Engineer: The target is the ribosome hibernation protein YhbH from Bacteroidota, possibly just one domain of it. The site lies mostly on its strands, and the binder is a nanobody.

Target sequence: MKMNFTENYKGIKIDVQSVNIEINAAVQEEIRSSIDKLSKFTQNINAVDVYFKTEGSGGNAASVVGMRVGIPGPDVFAEEKGEHWIPLLKEVVDKLVRQLKKAK

Starting nanobody: EVQLVESGGGLVKPGGSLRLSCAASGFTLSEYRMAWFRQAPGKEREFVSAISPSGYARYARSVKGRFTISRDNAKNSLYLQMNSLRAEDTAVYYCAASEWWLPGPKPSEYDYWGQGTLVTVSS

Predicted complex (target, then binder):
């Protein structure tokens, strides 16, 4: 099973890393939808880096999702912790949208 | 055993060019985030450039437009083409690799390092 992957999506270089976590097709599609959403708030996304990991152990383990977006200025970055991958990814994207709006 | 070996450093006049090489062994270079750092005398090691597994290059502001990072997967090697060199580019240049694909510009986020190659820019 592939835990890490790279993709060229609409000219954007995507690097996705997961730490011993299988990232299924639904999550992969959510990453692409997230990039489409972010593209509405900035003209020139060059790269997107995404990571999925867990912190802690046993019943206290938390899912962590982070995303870094490469634009012609400084990169923007956000991270969230919680229980489920897709809701976390959406929260991360909402944080990034707020950062992109402030940079205008 | 993971090894990174830099070469190509030397003495060059301002405005000149040099190409640095970094040969990697013990791992497949294209599966790692690869970077160049440099250290001038009396200063901390600083980020110069990085290339992601997908091939996206990032540069420190001070070198953007003058330096180009690249790699050759068949030779398992990383390169730094340095043009329009200035005296402030004088430093020992280090090749670095991280198993984590999203390290920031800090040296502490990189796992493997070469021994460095000296670049001197002087009249």
């Amino acid at each position: 099973m592939k835990m890490n992957f790279t993709e060229n999506y609409k000219g954007i270089k995507i690097d996705v890393q997961s730490v011993n976590i299988e990232i299924n097709a639904a999550v992969q599609e959510e990453i692409r939808s997230s990039i489409d959403k972010l593209s509405k708030f900035t003209q020139n996304i060059n790269a997107v880096d995404v990571y999925f990991k867990t912190e802690g152990s046993g019943g206290n383990a938390a899912s962590v999702v982070g995303m870094r977006v490469g634009i012609p200025g400084p990169d923007v970055f956000a991270e969230e912790k919680g229980e489920h991958w897709i809701p976390l990814l959406k929260e991360v994207v909402d944080k990034l949208v707020r950062q992109l709006k402030k940079a205008k | 055993e993971v090894q990174l070996v830099e070469s190509g450093g030397g003495l060059v006049k301002p405005g000149g060019s040099l190409r640095l090489s970094c040969a990697a062994s013990g791992f497949t270079l294209s599966e790692y985030r690869m970077a160049w750092f440099r250290q001038a005398p009396g200063k901390e090691r600083e980020f110069v450039s990085a290339i992601s597994p997908s091939g996206y290059a990032r540069y420190a502001r001070s070198v953007k437009g003058r330096f180009t990072i690249s790699r050759d997967n068949a030779k398992n090697s990383l390169y730094l083409q340095m043009n329009s060199l200035r005296a402030e580019d004088t430093a020992v240049y280090y090749c670095a690799a991280s198993e984590w694909w999203l390290p920031g510009p800090k040296p502490s986020e990189y796992d493997y390092w070469g021994q460095g190659t000296l670049v001197t820019v002087s009249s």

Analyst: The structures and binding outcomes here are computed predictions, with designs compared by a model's interface score, and nothing is measured. Numbering runs sequentially along each chain, without an antibody scheme. Each design mutates the best nanobody so far, called the parent.

Engineer: What does S54Y in CDR2 do?

Analyst: It ranks far worse than the parent. The serine rests against target T6 and hydrogen-bonds to target D15, partly through backbone. With tyrosine, no reliable binding arrangement is predicted, which suggests that a ring cannot replace this small, closely fitted hydrogen-bond donor.

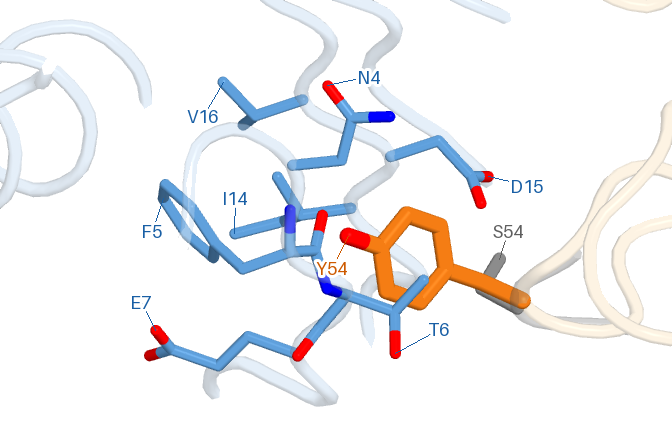
S54Y laid onto the parent's pose, with the old side chain gray, the new one orange and target residues, including T6 and D15, blue. Throughout, dashed lines are the polar contacts of just the one model drawn; the text follows the consensus of the predictions, so the two can differ.

Engineer: What about reversing a CDR1 charge with R33E?

Analyst: That design scores far below the parent. Binder R33 sits near the like charge of target R68, so glutamate might seem a natural partner, yet the nanobody's placement becomes uncertain. The contacts don't explain this loss.

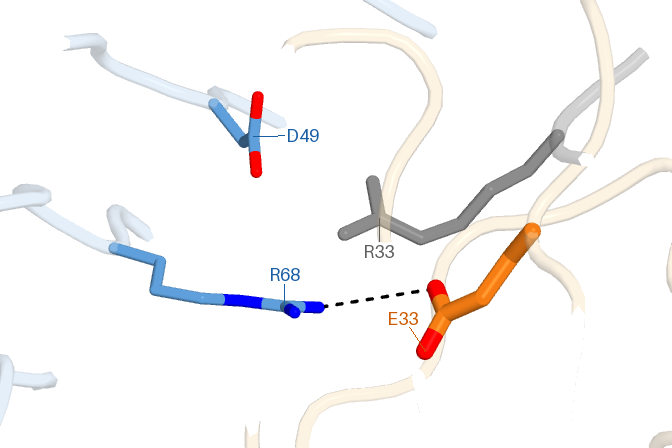
R33E with target D49 and R68.

Engineer: And S52D together with Y56W, both in CDR2?

Analyst: The pair is far inferior by the score. Binder S52 hydrogen-bonds to target D15, while binder Y56 lies against target K13, N46 and A47. The mutant has no dependable pose. Aspartate could repel D15 and tryptophan could be too bulky, but their effects aren't separated.

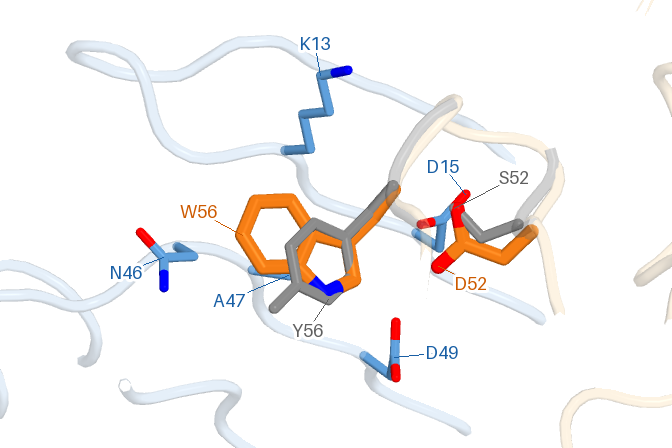
S52D and Y56W laid onto the parent's pose, near target K13, D15, N46 and A47.

Engineer: How does R58Y in CDR2 fare?

Analyst: It ranks much worse. The arginine forms salt bridges with target D49 and D75, despite being near target R68. Neutral tyrosine cannot pair with those acids in the same way, which probably explains why no convincing complex emerges.

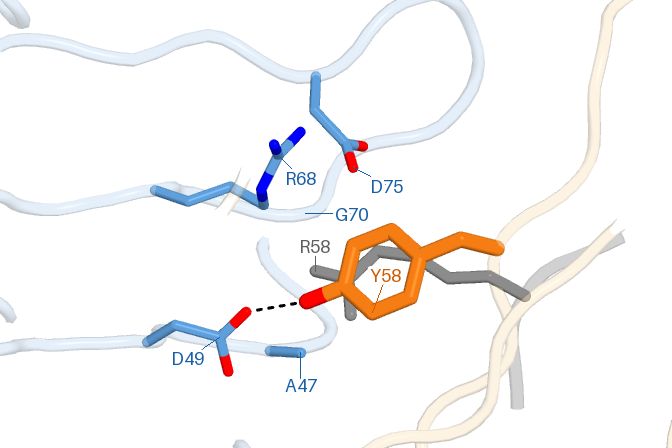
R58Y with target D49, R68 and D75.

Engineer: What happens with S52Y alone?

Analyst: It falls far below the parent, with no settled placement on the target. Tyrosine keeps a hydroxyl but holds it much farther from the backbone, so it likely cannot reproduce serine's hydrogen bond to target D15.

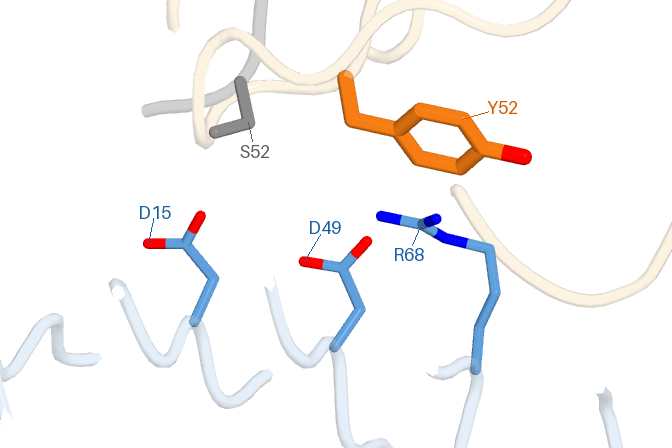
S52Y with target D15, D49 and R68.

Engineer: Suppose CDR2 takes P53F and Y56M.

Analyst: That design ranks far worse. Binder P53 only grazes target T6 and D15, whereas binder Y56 covers target K13, N46 and A47. Afterward, the interface can't be predicted reliably. Losing either proline's rigidity or tyrosine's flat ring could be responsible.

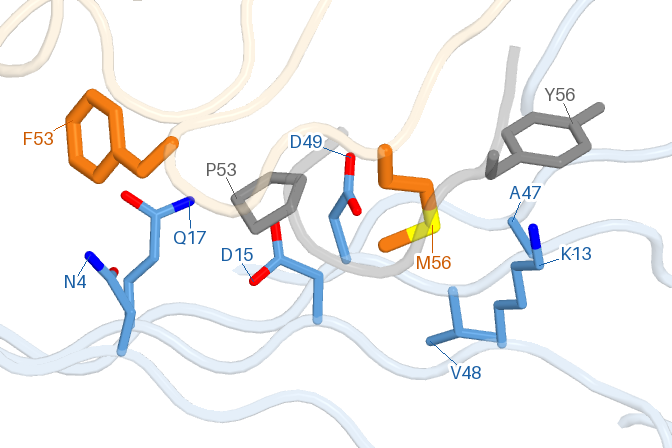
P53F and Y56M among target residues including K13, D15 and A47.

Engineer: And P53H combined with E99L in CDR3?

Analyst: By the score it is greatly inferior, and its pose is uncertain. The parent has proline's light contact with target T6 and D15, plus a backbone hydrogen bond from binder E99 to target Q17. Leucine could in principle keep a backbone bond, so altered loop shape is a possibility, but neither mutation is isolated.

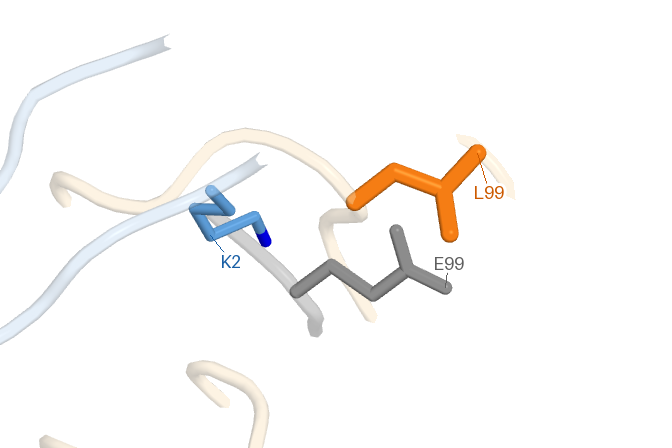
E99L with target K2.

Engineer: What does E31K in CDR1 change?

Analyst: It ranks about level with the parent and isn't carried forward. Neither glutamate nor lysine holds a steady contact with the target, which may be why this charge reversal is tolerated.

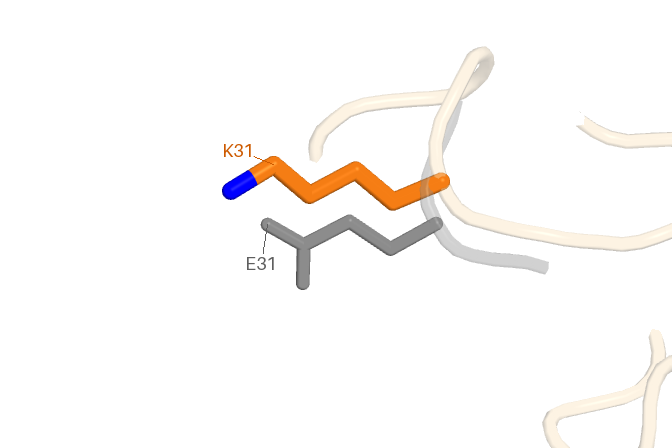
E31K, with no target residue close enough to draw.

Engineer: How about S54G with G104A in CDR3?

Analyst: Together they score far below the parent. Glycine removes the hydroxyl that bonds to target D15, while alanine adds a methyl where binder G104 just brushes target R68. No clear binding mode remains. Either mutation could also change the shapes its loop prefers, so the cause stays open.

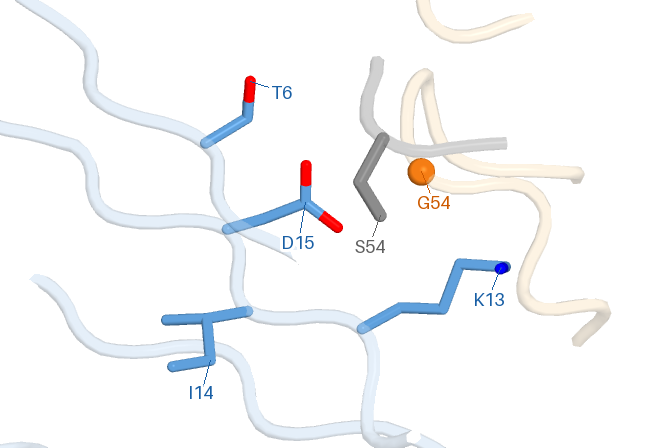
S54G with target T6, K13, I14 and D15.

Engineer: And S54L on its own?

Analyst: It ranks far worse, and the nanobody can't be placed with confidence. Leucine brings hydrophobic bulk where serine meets target T6 and bonds to target D15. Taken with S54Y, this suggests the position needs to be both small and polar.

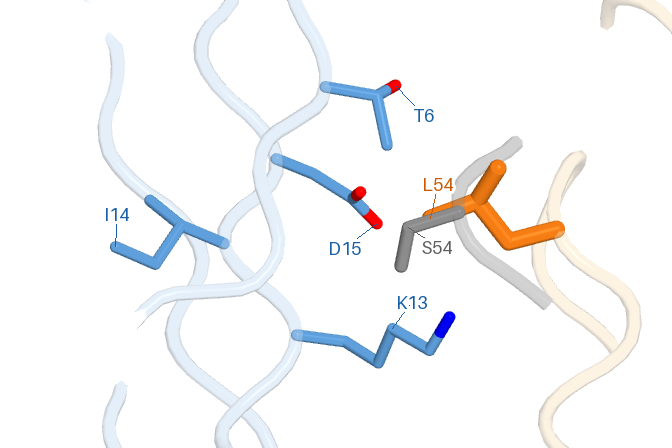
S54L with target T6, K13, I14 and D15.

Engineer: What comes of P105Q in CDR3?

Analyst: This design scores above the parent and becomes the new parent. Neither proline nor glutamine keeps a steady hold on the target, so direct contacts don't account for the gain. Replacing proline may let CDR3 settle differently, though that is an inference.

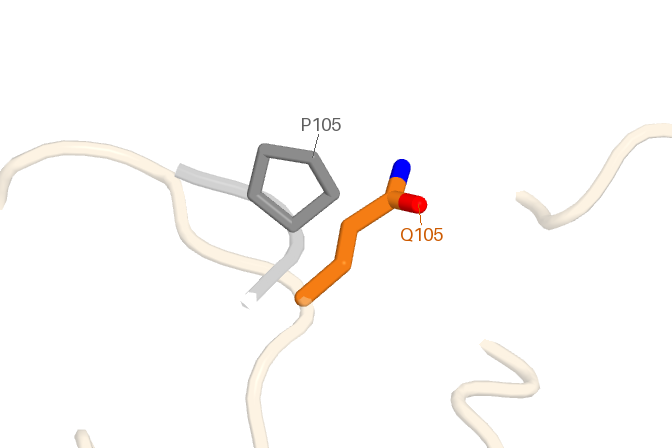
P105Q, with no target residue near enough to show.

Engineer: With Q105 in place, what does G55Y in CDR2 do?

Analyst: It ranks worse, so glycine stays. The backbone hydrogen bond to target K13 survives, but the ring gains no further contact. Glycine allows backbone angles that other residues find costly, and this loop may depend on that freedom.

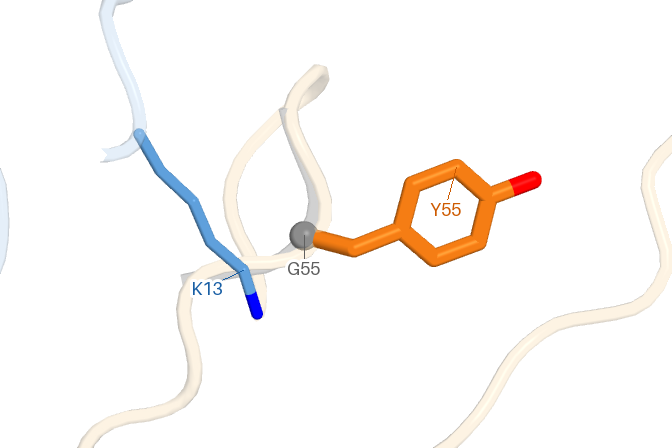
G55Y with target K13.

Engineer: How do W101Q and L102K in CDR3 fare?

Analyst: They are far inferior by the score. Binder W101 spreads over target N4, T6, D15, V16 and Q17, with a backbone hydrogen bond to Q17. Binder L102 leans on target Y51 and R68. Two flexible polar replacements leave no trustworthy pose, plausibly because they give up hydrophobic surface against the strands, though each one's share is unknown.

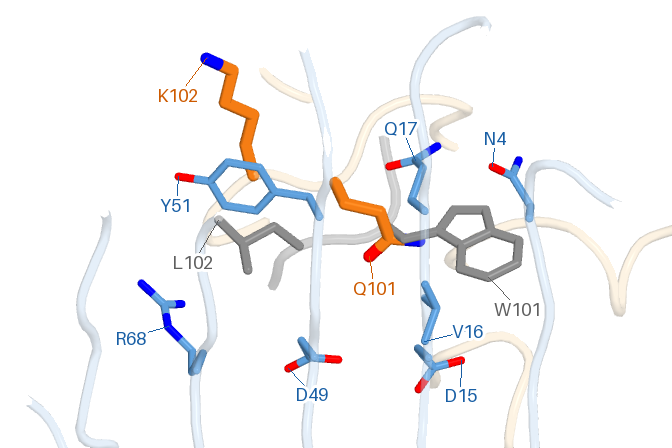
W101Q and L102K laid onto the parent's pose, near target N4, D15, Q17, Y51 and R68.

Engineer: What about G55W?

Analyst: It scores far below the parent. Glycine's backbone bond to target K13 gives way to an unresolved interface. As with tyrosine, a side chain may strain the loop, and the larger indole may add crowding.

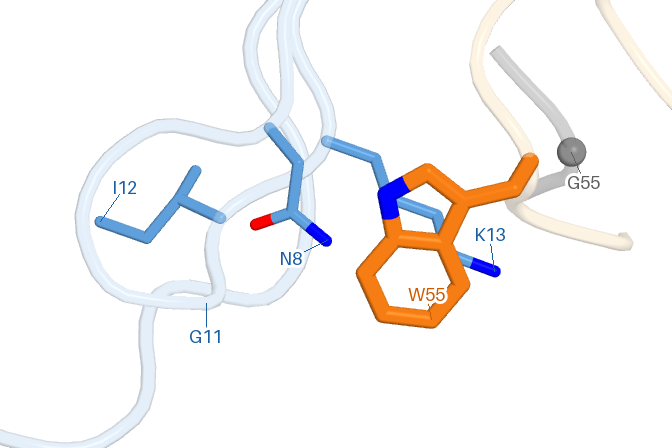
G55W laid onto the parent's pose, with target N8, G11, I12 and K13.

Engineer: And Y56Q paired with R58K?

Analyst: That design ranks much worse and lacks a well-defined pose. Glutamine removes the ring lying on target K13, N46 and A47. Lysine stays positive but lacks arginine's broad, forked tip, which bridges to target D49 and D75. Either loss could matter.

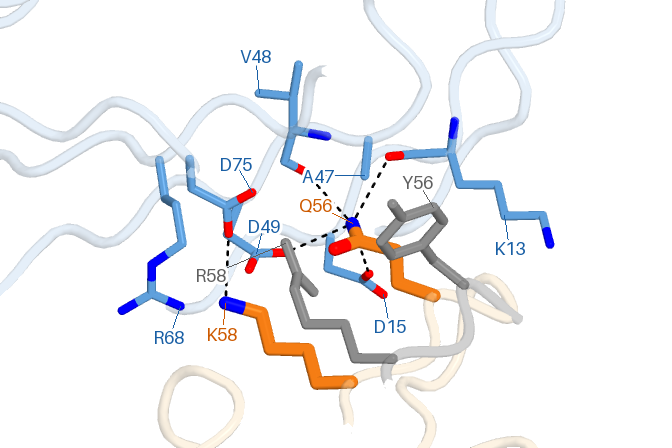
Y56Q and R58K among target residues including K13, A47, D49 and D75.

Engineer: What does Y56L do alone?

Analyst: The score puts it far below the parent. Tyrosine's fit against target K13, N46 and A47 is replaced by an uncertain placement. Hydrophobicity alone seems insufficient, and the ring's flat shape, reach or hydroxyl may be needed.

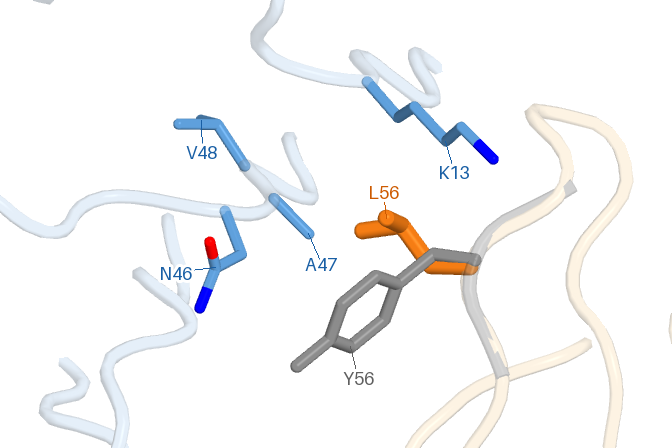
Y56L laid onto the parent's pose, with target K13, N46, A47 and V48.

Engineer: How about S52Y with Y56H?

Analyst: It ranks far worse, with no reliable complex predicted. The mutations replace both the serine bonded to target D15 and the tyrosine beside target K13. S52Y alone is already very costly in the earlier parent, so this says little about histidine.

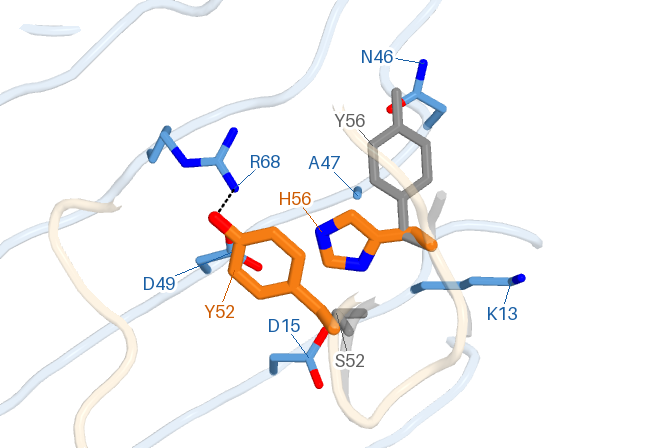
S52Y and Y56H among target residues including K13, D15, N46 and A47.

Engineer: And L29I in CDR1 with L102F in CDR3?

Analyst: This design is far superior by the score, and both mutations are kept. Binder position 29 has no lasting target contact before or after. At binder position 102, leucine meets target Y51 and R68, whereas phenylalanine lies across target D15, Q17, D49, V50 and Y51. A flat ring plausibly covers the strands more fully and suits the neighboring Y51, but no design separates its effect from that of L29I.

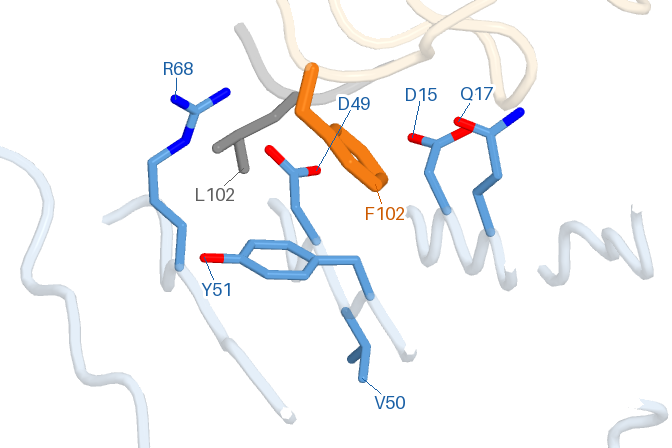
L102F with target D15, Q17, D49, V50, Y51 and R68.

Engineer: Which design is best overall?

Analyst: The one carrying L29I, L102F and P105Q. It ranks far better than the start, and its interface is predicted with confidence.

Its sequence: EVQLVESGGGLVKPGGSLRLSCAASGFTISEYRMAWFRQAPGKEREFVSAISPSGYARYARSVKGRFTISRDNAKNSLYLQMNSLRAEDTAVYYCAASEWWFPGQKPSEYDYWGQGTLVTVSS

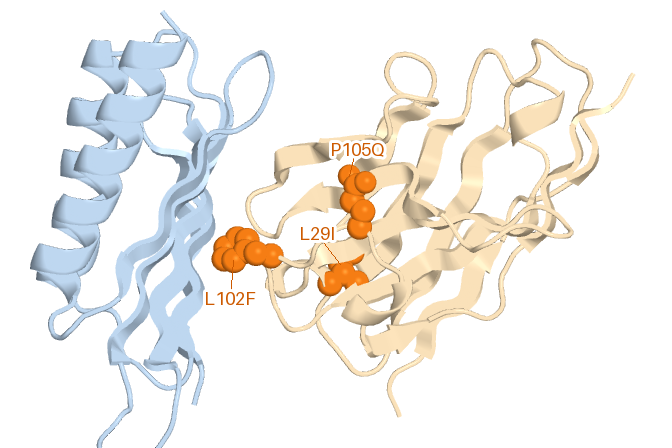
The whole final complex, with the target pale blue, the binder pale orange and side chains that differ from the start as orange spheres.

Engineer: So what does this target want from a binder?

Analyst: The predictions favor aromatic CDR3 side chains laid across its strands. Binder W100 covers target Q17 and Y51, binder W101 spans target N4 to T6 and D15 to Q17, and binder F102 reaches from target D15 and Q17 across to Y51. Backbone hydrogen bonds tie binder E99 and W101 to target Q17, and in the best design E99 also forms a salt bridge with target K2. Away from direct contact, glutamine is preferred to proline at binder position 105.

In CDR2, they favor small hydrogen-bonding serines at 52 and 54 facing target D15, glycine at 55, tyrosine at 56 against target K13, N46 and A47, and arginine at 58 pairing with target D49 and D75.

They disfavor bulk at binder positions 52, 54 and 55, leucine at 56, tyrosine at 58, glutamate at 33, and polar replacements at 101 and 102 together.